How a nanobody meets a greasy patch with charged edges on a bacterial CoA-binding protein

The chemical problem at this site is one of two neighboring surfaces with different demands. The target, a CoA-binding protein from the Bacteroidota, offers a water-shunning patch built from strand, loop and helix, and a binder must cover it with side chains that also avoid water. Alongside runs another helix that carries charged and polar groups, and these call for partners of matching charge or hydrogen-bonding ability. The binder is a nanobody, a single antibody domain that reaches its target mainly through three loops, CDR1, CDR2 and CDR3. Everything reported here about structure and binding was predicted by computation; nothing was measured.

The target sequence is: MKTLVIGATTNKERYAYRAINSLIDKSHQVVAIGVKPGMALDVEIETEKIPFKSVDTVTLYVNPTIQKEYYDYVVSLKPRRVIFNPGTENPEFVQLLEQNGIDSEIACTLVLLATNQY

The starting nanobody sequence is: QVQLVESGGGLVQAGGSLRLSCTASGYTSNLMFMAWYRQAPGKERELVAAITPGGFTLYADSVKGRFTISRDNTKNTVSLQMDSLKPEDTAVYYCNANLLDGSSGKLYPFWGQGTQVTVSS

Predicted structure:
């Protein structure tokens, strides 16, 4: 299933990079958006809001302030769910997602993947 | 390297309680999370609960509301409080620690030897 990582980075020490690694290891398709272009493993980091098709899950690694510019974009992708990783929790965005029939989940993506709960 | 020592298992009547503990030695700052898994005879090992250093917790649906995972102040010990125990909770319970490898970004799991929990009717 396709996952969009928002807040992707080439820095191997960041949780977003580690999430991309774990998603690939678990055979999930990955697309990525971040502030700087580059490669996270074999995933190209886009700097623009690409209208990716068939996105099942959006996982957020950006703070609530940055999330505001993504509200309409994420809703337009019509994912099944959006995951709010530690430090990204945003009640406003959760409410918007609910109004648009999109599930929200406050969770750690790496833990969900490692425990087969993704 | 990390070594895990479980304690607290035993025999208890249905409706009773047990508290499992797991102490990590050789513990590094690269710990991503700790978990409890269980395995009943003839079944696959399954997640029971997980906890991160930051306090995020995750529970299997079958134990929600009955089991509580916690970390102590030292963060070297993880506990599982098991209340309202049922015969189907009978299993070997394994402590699990997951460390991030800085070079590969992959998680490396470490496992304890397991502690038997038996719930009689």
């Amino acid at each position: 299933m396709k996952t969009l990582v928002i807040g992707a980075t080439t820095n191997k020490e960041r949780y977003a990079y580690r999430a991309i690694n774990s998603l690939i290891d678990k055979s999930h398709q990955v697309v990525a958006i971040g502030v700087k272009p580059g490669m996270a493993l074999d995933v190209e980091i886009e700097t623009e809001k690409i209208p990716f098709k068939s996105v099942d899950t959006v996982t957020l690694y950006v703070n609530p302030t940055i999330q505001k510019e993504y509200y309409d974009y994420v809703v337009s992708l019509k994912p099944r769910r959006v995951i709010f990783n530690p430090g990204t929790e945003n009640p406003e965005f959760v409410q918007l997602l609910e109004q648009n029939g999109i599930d929200s989940e406050i969770a750690c993506t790496l833990v969900l993947l490692a425990t087969n709960q993704y | 390297q990390v070594q895990l020592v479980e304690s607290g298992g035993g025999l208890v009547q249905a409706g009773g309680s047990l508290r499992l503990s797991c102490t990590a030695s050789g513990y590094t700052s690269n710990l991503m999370f700790m978990a409890w898994y269980r395995q009943a005879p003839g079944k696959e090992r399954e997640l029971v609960a997980a906890i991160t250093p930051g306090g995020f917790t995750l529970y299997a649906d079958s134990v929600k509301g009955r089991f509580t995972i916690s970390r102590d102040n030292t963060k070297n010990t993880v506990s599982l409080q098991m209340d309202s125990l049922k015969p189907e909770d009978t299993a070997v319970y394994y402590c699990n620690a997951n460390l991030l490898d800085g070079s590969s970004g992959k998680l490396y799991p470490f496992w304890g030897q397991g502690t038997q929990v038996t719930v009689s009717s």

Residues are numbered sequentially along each chain, not by an antibody scheme. In the starting model, the binder's CDR1 placed Met32 against Tyr15 and Leu110 of the target, and Phe33 against Val111, Ala114 and Thr115. In CDR2, Phe56 lay on Ala107, Cys108 and Val111, while Leu58 covered Leu112, Thr115 and Gln117, the last two shared with the framework residue Leu47. In CDR3, Leu100 rested on Arg18, the backbone of Ser104 hydrogen-bonded to Asn21, and Lys106 formed a salt bridge with Asp25. This was the first best design so far.

The first candidate combined p.Ala50Leu/p.Leu58Val/p.Gly105Thr, two mutations in CDR2 and one in CDR3. Together they were predicted to be strongly unfavorable for binding. Ala50 had only brushed Val111 and Thr115 of the target, Gly105 had lightly met Arg18 and Asn21, and Leu58 had been a main greasy contact. The model gave no reliable placement for the new side chains. The shorter valine may have covered less of the target's surface, but the mutations were not separated, so none can be blamed. The starting design was kept.

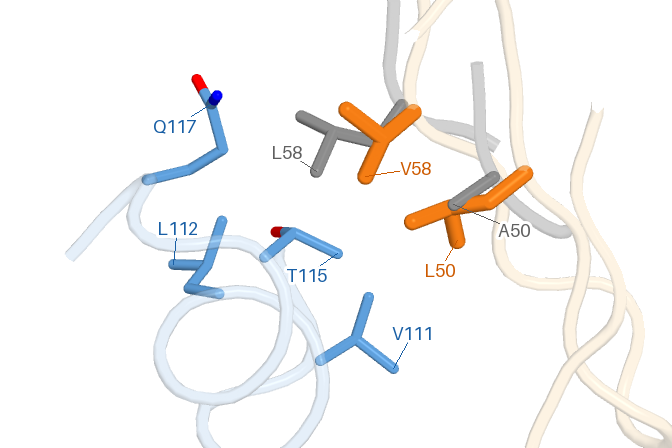
Binder mutations p.Leu58Val and p.Ala50Leu near target residues Val111, Leu112, Thr115 and Gln117, with the old side chains gray, the new ones orange and the target's residues blue. Here and below, any dashes link polar atoms that lie close in one sampled model; the description keeps to bonds found in a majority of the models.

The next candidate carried p.Leu58Phe alone, in CDR2. Computationally, the binder carrying it bound far less favorably than the best design so far. Leu58 had covered Leu112, Thr115 and Gln117 of the target; with phenylalanine there, no dependable pose emerged. Both side chains are greasy, so polarity is not the issue. The larger ring may simply have been too bulky in this setting. The starting design remained the reference.

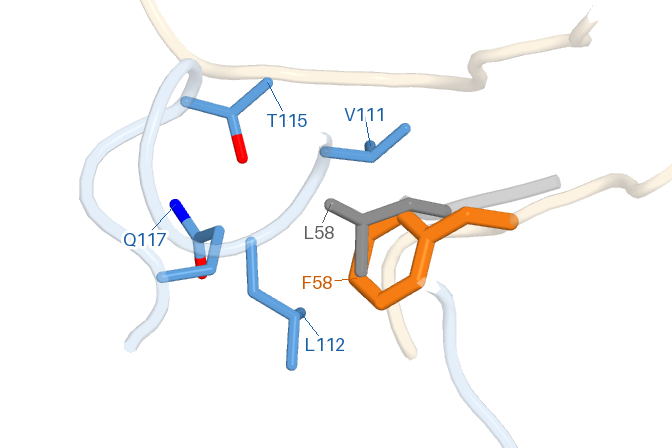
Binder mutation p.Leu58Phe beside target residues Val111, Leu112, Thr115 and Gln117.

A candidate with p.Thr52Leu/p.Leu100Tyr/p.Ser103Gly followed, changing CDR2 once and CDR3 twice. The set was predicted to leave the hold of the binder on the target much looser. Thr52 had grazed Val111, Leu100 had rested on Arg18, and Ser103 had come lightly against Lys12. The model could not place the replacements with confidence. Tyrosine's polar hydroxyl, in place of a wholly greasy side chain, may have contributed, though the set does not isolate it. None of the mutations was retained.

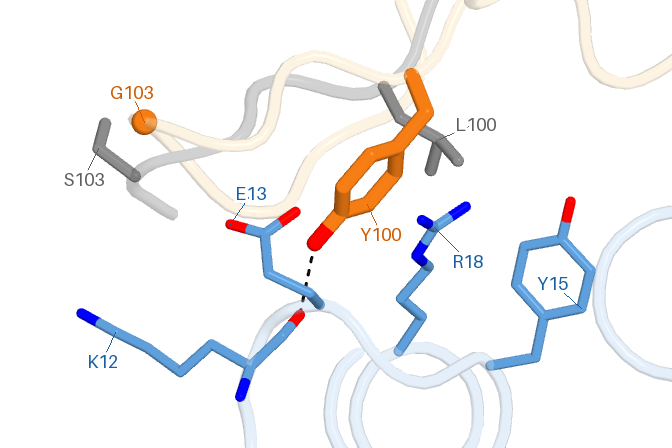
Binder mutations p.Leu100Tyr and p.Ser103Gly near target residues Lys12, Glu13, Tyr15 and Arg18.

Next came p.Thr52Asn/p.Leu100Met/p.Asp101Arg, again spread over CDR2 and CDR3. With these introduced into the binder, binding to the target was predicted to weaken greatly. Thr52 and Leu100 had the contacts already described, with Val111 and Arg18 respectively, while Asp101 had no lasting contact with the target. The modelled positions of the new residues were too uncertain to interpret. Replacing a negative charge with a positive one, on a loop that faces the target's Lys12 and Arg18, may have been unhelpful, but the other two mutations are equally open to suspicion. The starting design stood.

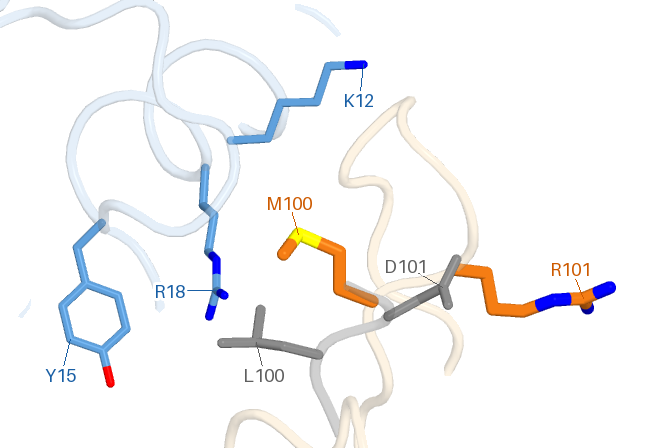
Binder mutations p.Leu100Met and p.Asp101Arg near target residues Lys12, Tyr15 and Arg18.

The following candidate joined p.Ala50Gln/p.Leu100Pro/p.Ser103Thr. With these made, the binder was predicted to bind the target much worse. In CDR2, Ala50 had sat lightly by Val111 and Thr115; in CDR3, Leu100 had covered Arg18 and Ser103 had skimmed Lys12. No trustworthy arrangement of the new side chains was found. Glutamine brought a polar group close to the greasy Val111, one possible cause among three untested ones. The best design so far was unchanged.

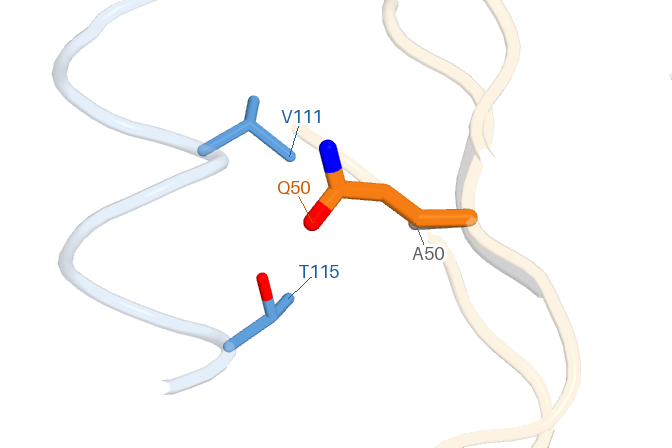
Binder mutation p.Ala50Gln, laid onto the earlier design's pose, near target residues Val111 and Thr115.

Then p.Leu107Lys was tried by itself, near the end of CDR3. Model output for this mutation indicated severely impaired binding to the target. Leu107 had made only light contact with Leu110 and Ala114 on the target's helix, and the lysine had no well-defined place. A positive charge set against such greasy neighbors probably carried a cost with nothing nearby to repay it. Even a modest contact, then, was predicted to be sensitive to charge. Leu107 was kept.

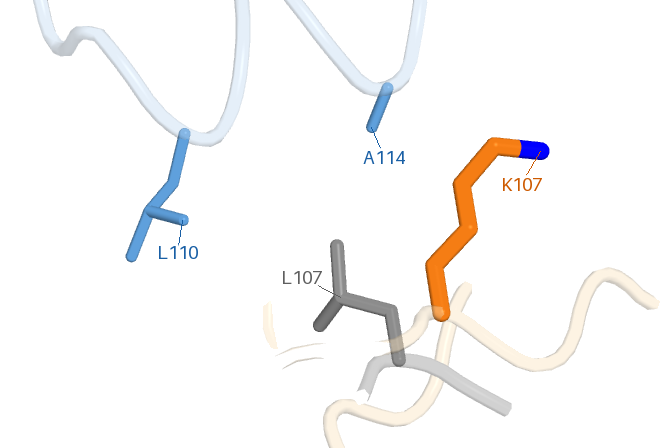
Binder mutation p.Leu107Lys beside target residues Leu110 and Ala114.

The next candidate held three CDR3 mutations, p.Leu100Ile/p.Gly105Ser/p.Leu107Trp. The combination was predicted to be highly unfavorable for binding. It altered the greasy cover over Arg18, the light touch of Gly105 on Arg18 and Asn21, and the light touch of Leu107 on Leu110 and Ala114. The model did not commit to a new arrangement. Tryptophan's bulk at position 107 may have been hard to accommodate, but the contribution of each mutation remains unknown. The starting design was carried on.

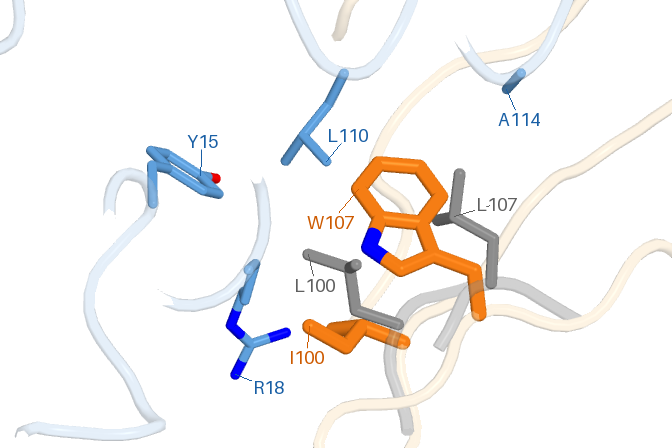
Binder mutations p.Leu107Trp and p.Leu100Ile, laid onto the earlier design's pose, near target residues Tyr15, Arg18, Leu110 and Ala114.

After that came p.Thr52Ile/p.Phe56Pro/p.Gly105Arg. Computationally, the binder carrying them bound far less favorably than the best design so far. The main contact at stake was Phe56 of CDR2, whose ring had covered Ala107, Cys108 and Val111; Thr52 and Gly105 had contributed only light touches. None of the three new residues could be located reliably. One plausible problem is that Arg105 placed a positive charge near the target's own Arg18, although the loss of the ring at position 56 was not tested separately. All three mutations were dropped.

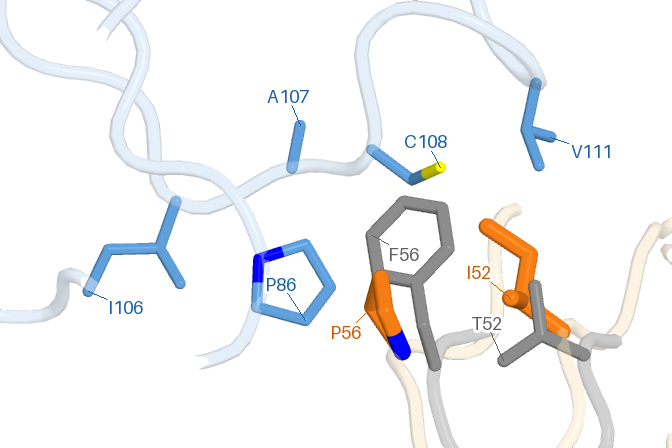
Binder mutations p.Phe56Pro and p.Thr52Ile, laid onto the earlier design's pose, near target residues Pro86, Ile106, Ala107, Cys108 and Val111.

The next candidate placed phenylalanine at one position in each CDR: p.Met32Phe/p.Leu58Phe/p.Leu100Phe. Together, the mutations were predicted to leave the hold of the binder on the target much tighter. Phe32 kept Tyr15 and Leu110 and added Cys108. Phe100 kept Arg18 and added Tyr15 and Leu110. Phe58, by contrast, retained only Gln117 of the contacts Leu58 had made. Phe56 shifted too, gaining Pro86 and Ile106 while giving up Val111, and Lys106 lay more closely on Asp25. The wider greasy cover from the rings at 32 and 100 is a likely source of the gain, but the three arrived together and the credit cannot be divided. All three were carried forward in the new best design so far.

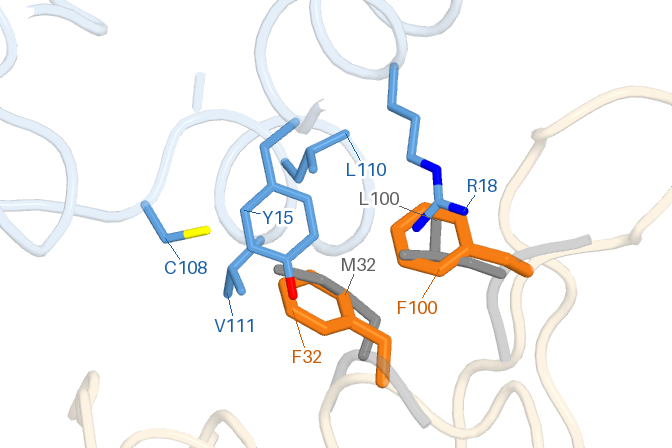
Binder mutations p.Met32Phe and p.Leu100Phe near target residues Tyr15, Arg18, Cys108, Leu110 and Val111.

On that background, p.Phe33Trp was tried alone in CDR1. With it introduced into the binder, binding to the target was predicted to weaken greatly. Phe33 had been set against Val111, Ala114 and Thr115, and the tryptophan found no settled position there. Both residues are aromatic, so the greater size of tryptophan is the likelier obstacle. Phe33 was kept.

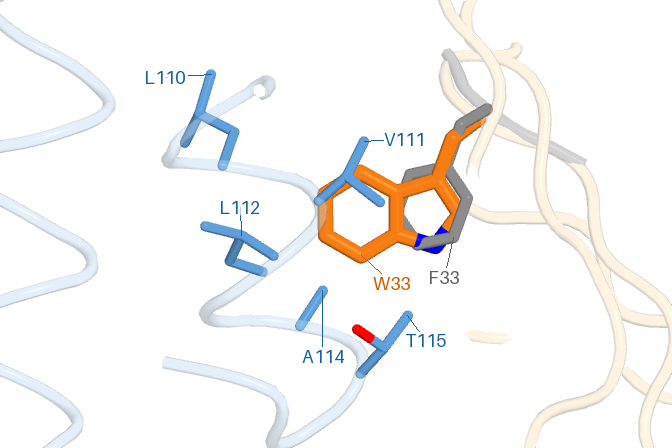
Binder mutation p.Phe33Trp, laid onto the earlier design's pose, near target residues Leu110, Val111, Leu112, Ala114 and Thr115.

The next candidate had p.Gly105Gln as its only mutation, in CDR3. With it made, the binder was predicted to bind the target better, a plain rather than a dramatic gain. Glycine, having no side chain to extend, had only lightly met Arg18 and Asn21. Glutamine lay against Lys12 and formed a hydrogen bond with Arg18. A polar, uncharged side chain probably suits this part of the target because it can bond with the arginine without adding a like charge. Gln105 joined Phe32, Phe58 and Phe100 in the best design so far.

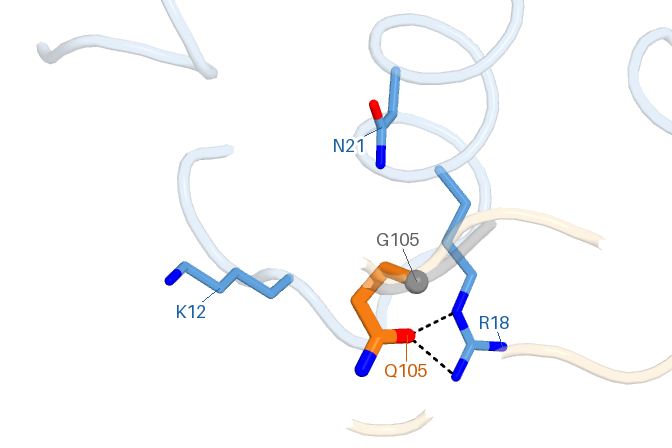
Binder mutation p.Gly105Gln near target residues Lys12, Arg18 and Asn21.

Then p.Phe58Ser/p.Ser104Thr/p.Leu107Phe were introduced together. Model output for the set indicated severely impaired binding to the target. Here the new contacts were legible. Ser58 lost Gln117 and merely skimmed Val111; Thr104 kept only a slight contact with Asn21 in place of the backbone hydrogen bond; Phe107 settled on Leu110. Elsewhere, Phe32 lost Cys108, and Gln105 exchanged its hydrogen bond to Arg18 for one from its backbone to Asn21. Small, polar serine was probably a poor substitute for a greasy side chain at 58, but the set does not show how much each mutation cost. The previous design was retained.

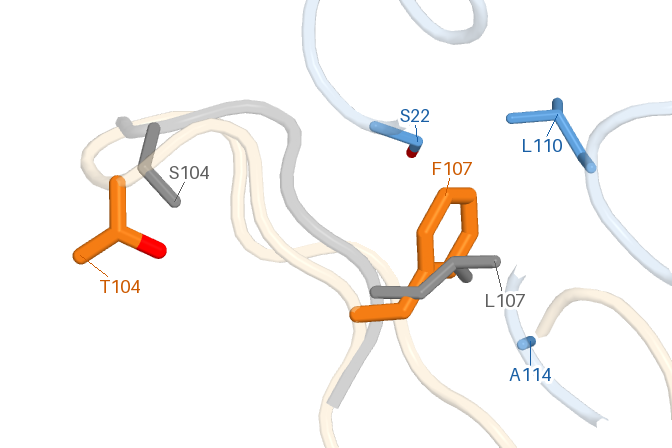
Binder mutations p.Leu107Phe and p.Ser104Thr near target residues Ser22, Leu110 and Ala114.

A further candidate carried p.Phe32Met/p.Phe56Tyr/p.Ser104Pro, one mutation in each CDR. The combination was predicted to be strongly unfavorable for binding. It removed the ring that had covered Tyr15, Cys108 and Leu110, added a hydroxyl to the ring over Pro86, Ile106, Ala107 and Cys108, and replaced the serine whose backbone bonded to Asn21. The model offered no firm pose for any of them. Losing the aromatic surface at 32 may have mattered, though the result cannot be assigned to it. Phe32, Phe56 and Ser104 stayed.

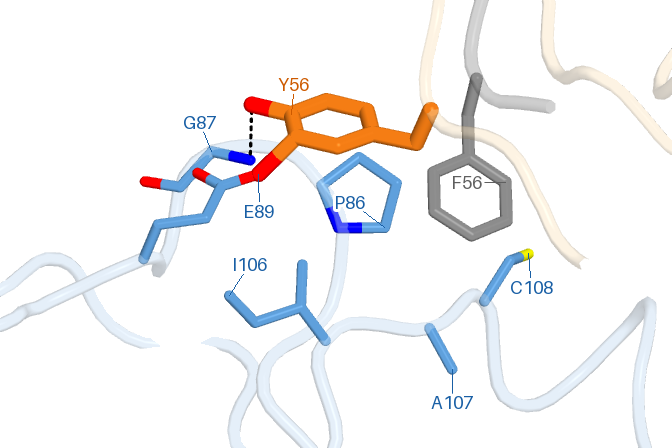
Binder mutation p.Phe56Tyr near target residues Pro86, Gly87, Glu89, Ile106, Ala107 and Cys108.

Next, p.Phe32Gln/p.Phe56Leu/p.Leu107Val were combined. Computationally, the binder carrying them bound far less favorably than the best design so far. Phe32 and Phe56 had supplied broad greasy contacts, to Tyr15, Cys108 and Leu110 and to the Pro86 and Ile106–Cys108 region respectively, and Leu107 a lighter one to Leu110 and Ala114. The replacements could not be positioned with any assurance. Polar glutamine was probably ill matched to Leu110, but its share of the loss is unknown. No mutation was carried forward.

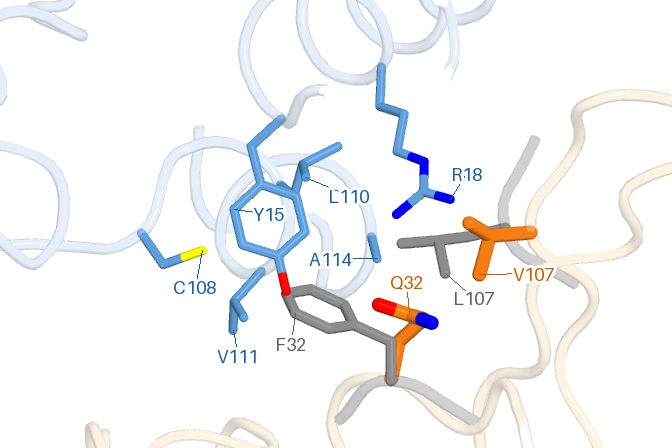
Binder mutations p.Phe32Gln and p.Leu107Val, laid onto the earlier design's pose, near target residues Tyr15, Arg18, Cys108, Leu110, Val111 and Ala114.

The single mutation p.Ala50Ile in CDR2 came next. It was predicted to leave the hold of the binder on the target much looser. Looked at alone, the new side chain seemed productive: Ala50 had only brushed Val111, whereas Ile50 lay firmly against it. Yet Leu47 lost Gln117 and Phe56 lost Ile106. The extra bulk may have disturbed its neighbors, a reminder that a gained contact need not mean a better interface. Ala50 was kept.

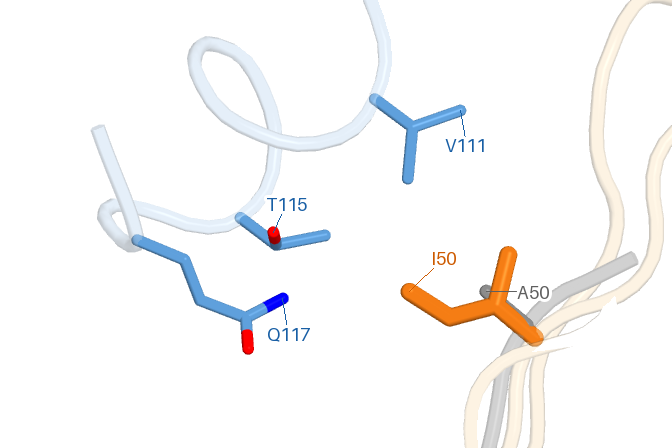
Binder mutation p.Ala50Ile near target residues Val111, Thr115 and Gln117.

The following candidate carried p.Phe58Leu, which returned position 58 to its original residue while Phe32, Phe100 and Gln105 stayed in place. With it introduced into the binder, binding to the target was predicted to improve plainly. Phe58 had touched only Gln117; Leu58 reached both Leu112 and Gln117. Phe56 also moved back onto Val111, giving up Pro86 and Ile106. Leucine's smaller greasy side chain probably fits this spot better than a ring. Leu58 entered the best design so far.

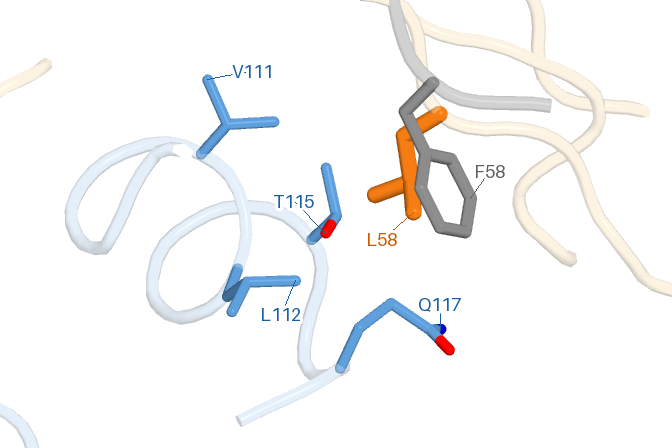
Binder mutation p.Phe58Leu near target residues Val111, Leu112, Thr115 and Gln117.

Then p.Phe56Ile was tested alone in CDR2. With it made, the binder was predicted to bind the target worse, by a plain margin. Phe56 had covered Ala107, Cys108 and Val111; Ile56 gave these up and lay on Pro86 instead. Isoleucine is greasy too, so the loss probably reflects its smaller surface and missing ring. Phe56 was kept.

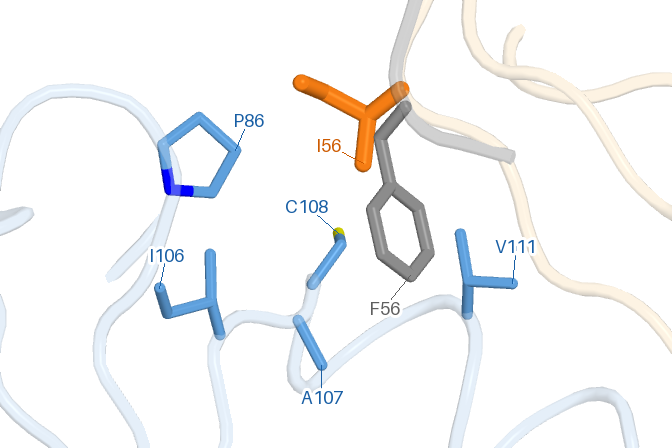
Binder mutation p.Phe56Ile near target residues Pro86, Ile106, Ala107, Cys108 and Val111.

Position 50 was changed next, by p.Ala50Phe alone. Model output for this mutation indicated severely impaired binding to the target. The alanine had only a faint contact with Val111, and the model found no convincing location for the ring that replaced it. As with isoleucine, the likely difficulty was size, since both replacements are as greasy as the site would seem to allow. Ala50 remained.

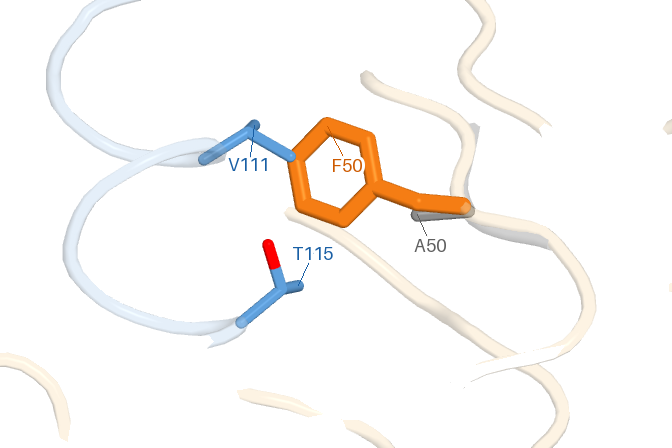
Binder mutation p.Ala50Phe, laid onto the earlier design's pose, near target residues Val111 and Thr115.

Another candidate combined p.Phe56Ala/p.Leu58Tyr/p.Ser104Asp. The set was predicted to be unfavorable for binding, by a plain margin. Ala56 had no lasting contact with the target. Tyr58 left Leu112 and Gln117 for Ala107 and Val111, and its side chain hydrogen-bonded to the backbone of Cys108. Asp104 preserved the backbone hydrogen bond to Asn21. Alanine was probably too small to replace the ring at 56, and the new contacts of Tyr58 did not make up the difference, though the effects were not separated. The mutations were not adopted.

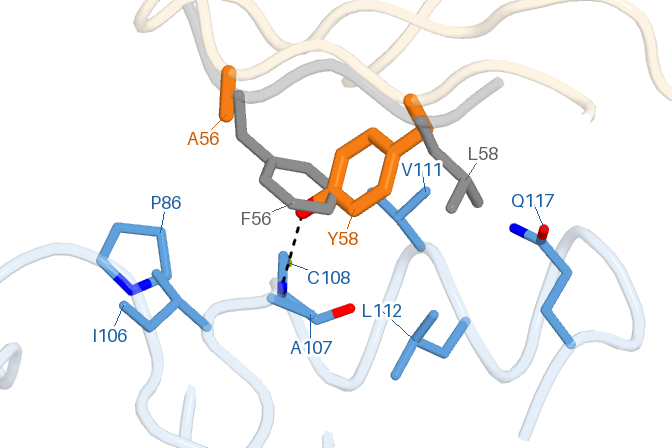
Binder mutations p.Leu58Tyr and p.Phe56Ala near target residues Pro86, Ile106, Ala107, Cys108, Val111, Leu112 and Gln117.

The overall best was therefore the design with p.Met32Phe/p.Leu100Phe/p.Gly105Gln relative to the start, and with Leu58 restored. It was predicted to bind far better than the starting nanobody, with a confidently modelled interface.

The final nanobody sequence is: QVQLVESGGGLVQAGGSLRLSCTASGYTSNLFFMAWYRQAPGKERELVAAITPGGFTLYADSVKGRFTISRDNTKNTVSLQMDSLKPEDTAVYYCNANLFDGSSQKLYPFWGQGTQVTVSS

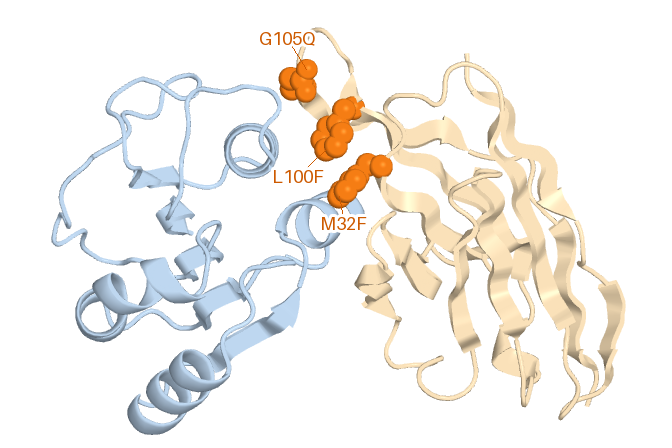
The whole final complex, with the target pale blue, the binder pale orange and the side chains that differ from the start shown as orange spheres.

What this target wants from a binder, as far as the predictions go, is a close-fitting greasy surface with a polar edge. The predictions favor phenylalanine at 33 and 56: tryptophan at 33 and isoleucine at 56 each did worse alone. They also favor phenylalanine at 32 and 100, where the rings meet Tyr15 and Leu110, but those two arrived together and their separate worth is unproven. Position 58 favors leucine, which beat phenylalanine in a direct exchange, while position 50 favors small alanine, since isoleucine and phenylalanine both failed there on their own.

At the polar edge, the predictions favor glutamine at 105, facing Lys12 and Arg18. Lys106, paired with Asp25, and Leu47, lying on Thr115 and Gln117, belong to the final interface but were never varied. The backbone of Ser104 bonds to Asn21; its replacements appeared only in poorer combinations, one of which kept that bond, so the need for serine itself is uncertain. What to avoid is clearest at 107, where a lone lysine was strongly disfavored beside Leu110 and Ala114, and at 50, where added bulk was. Mutations at 52, 101 and 103 were tried only in failed combinations, so they support no firm rule beyond leaving those residues alone until each is tested singly.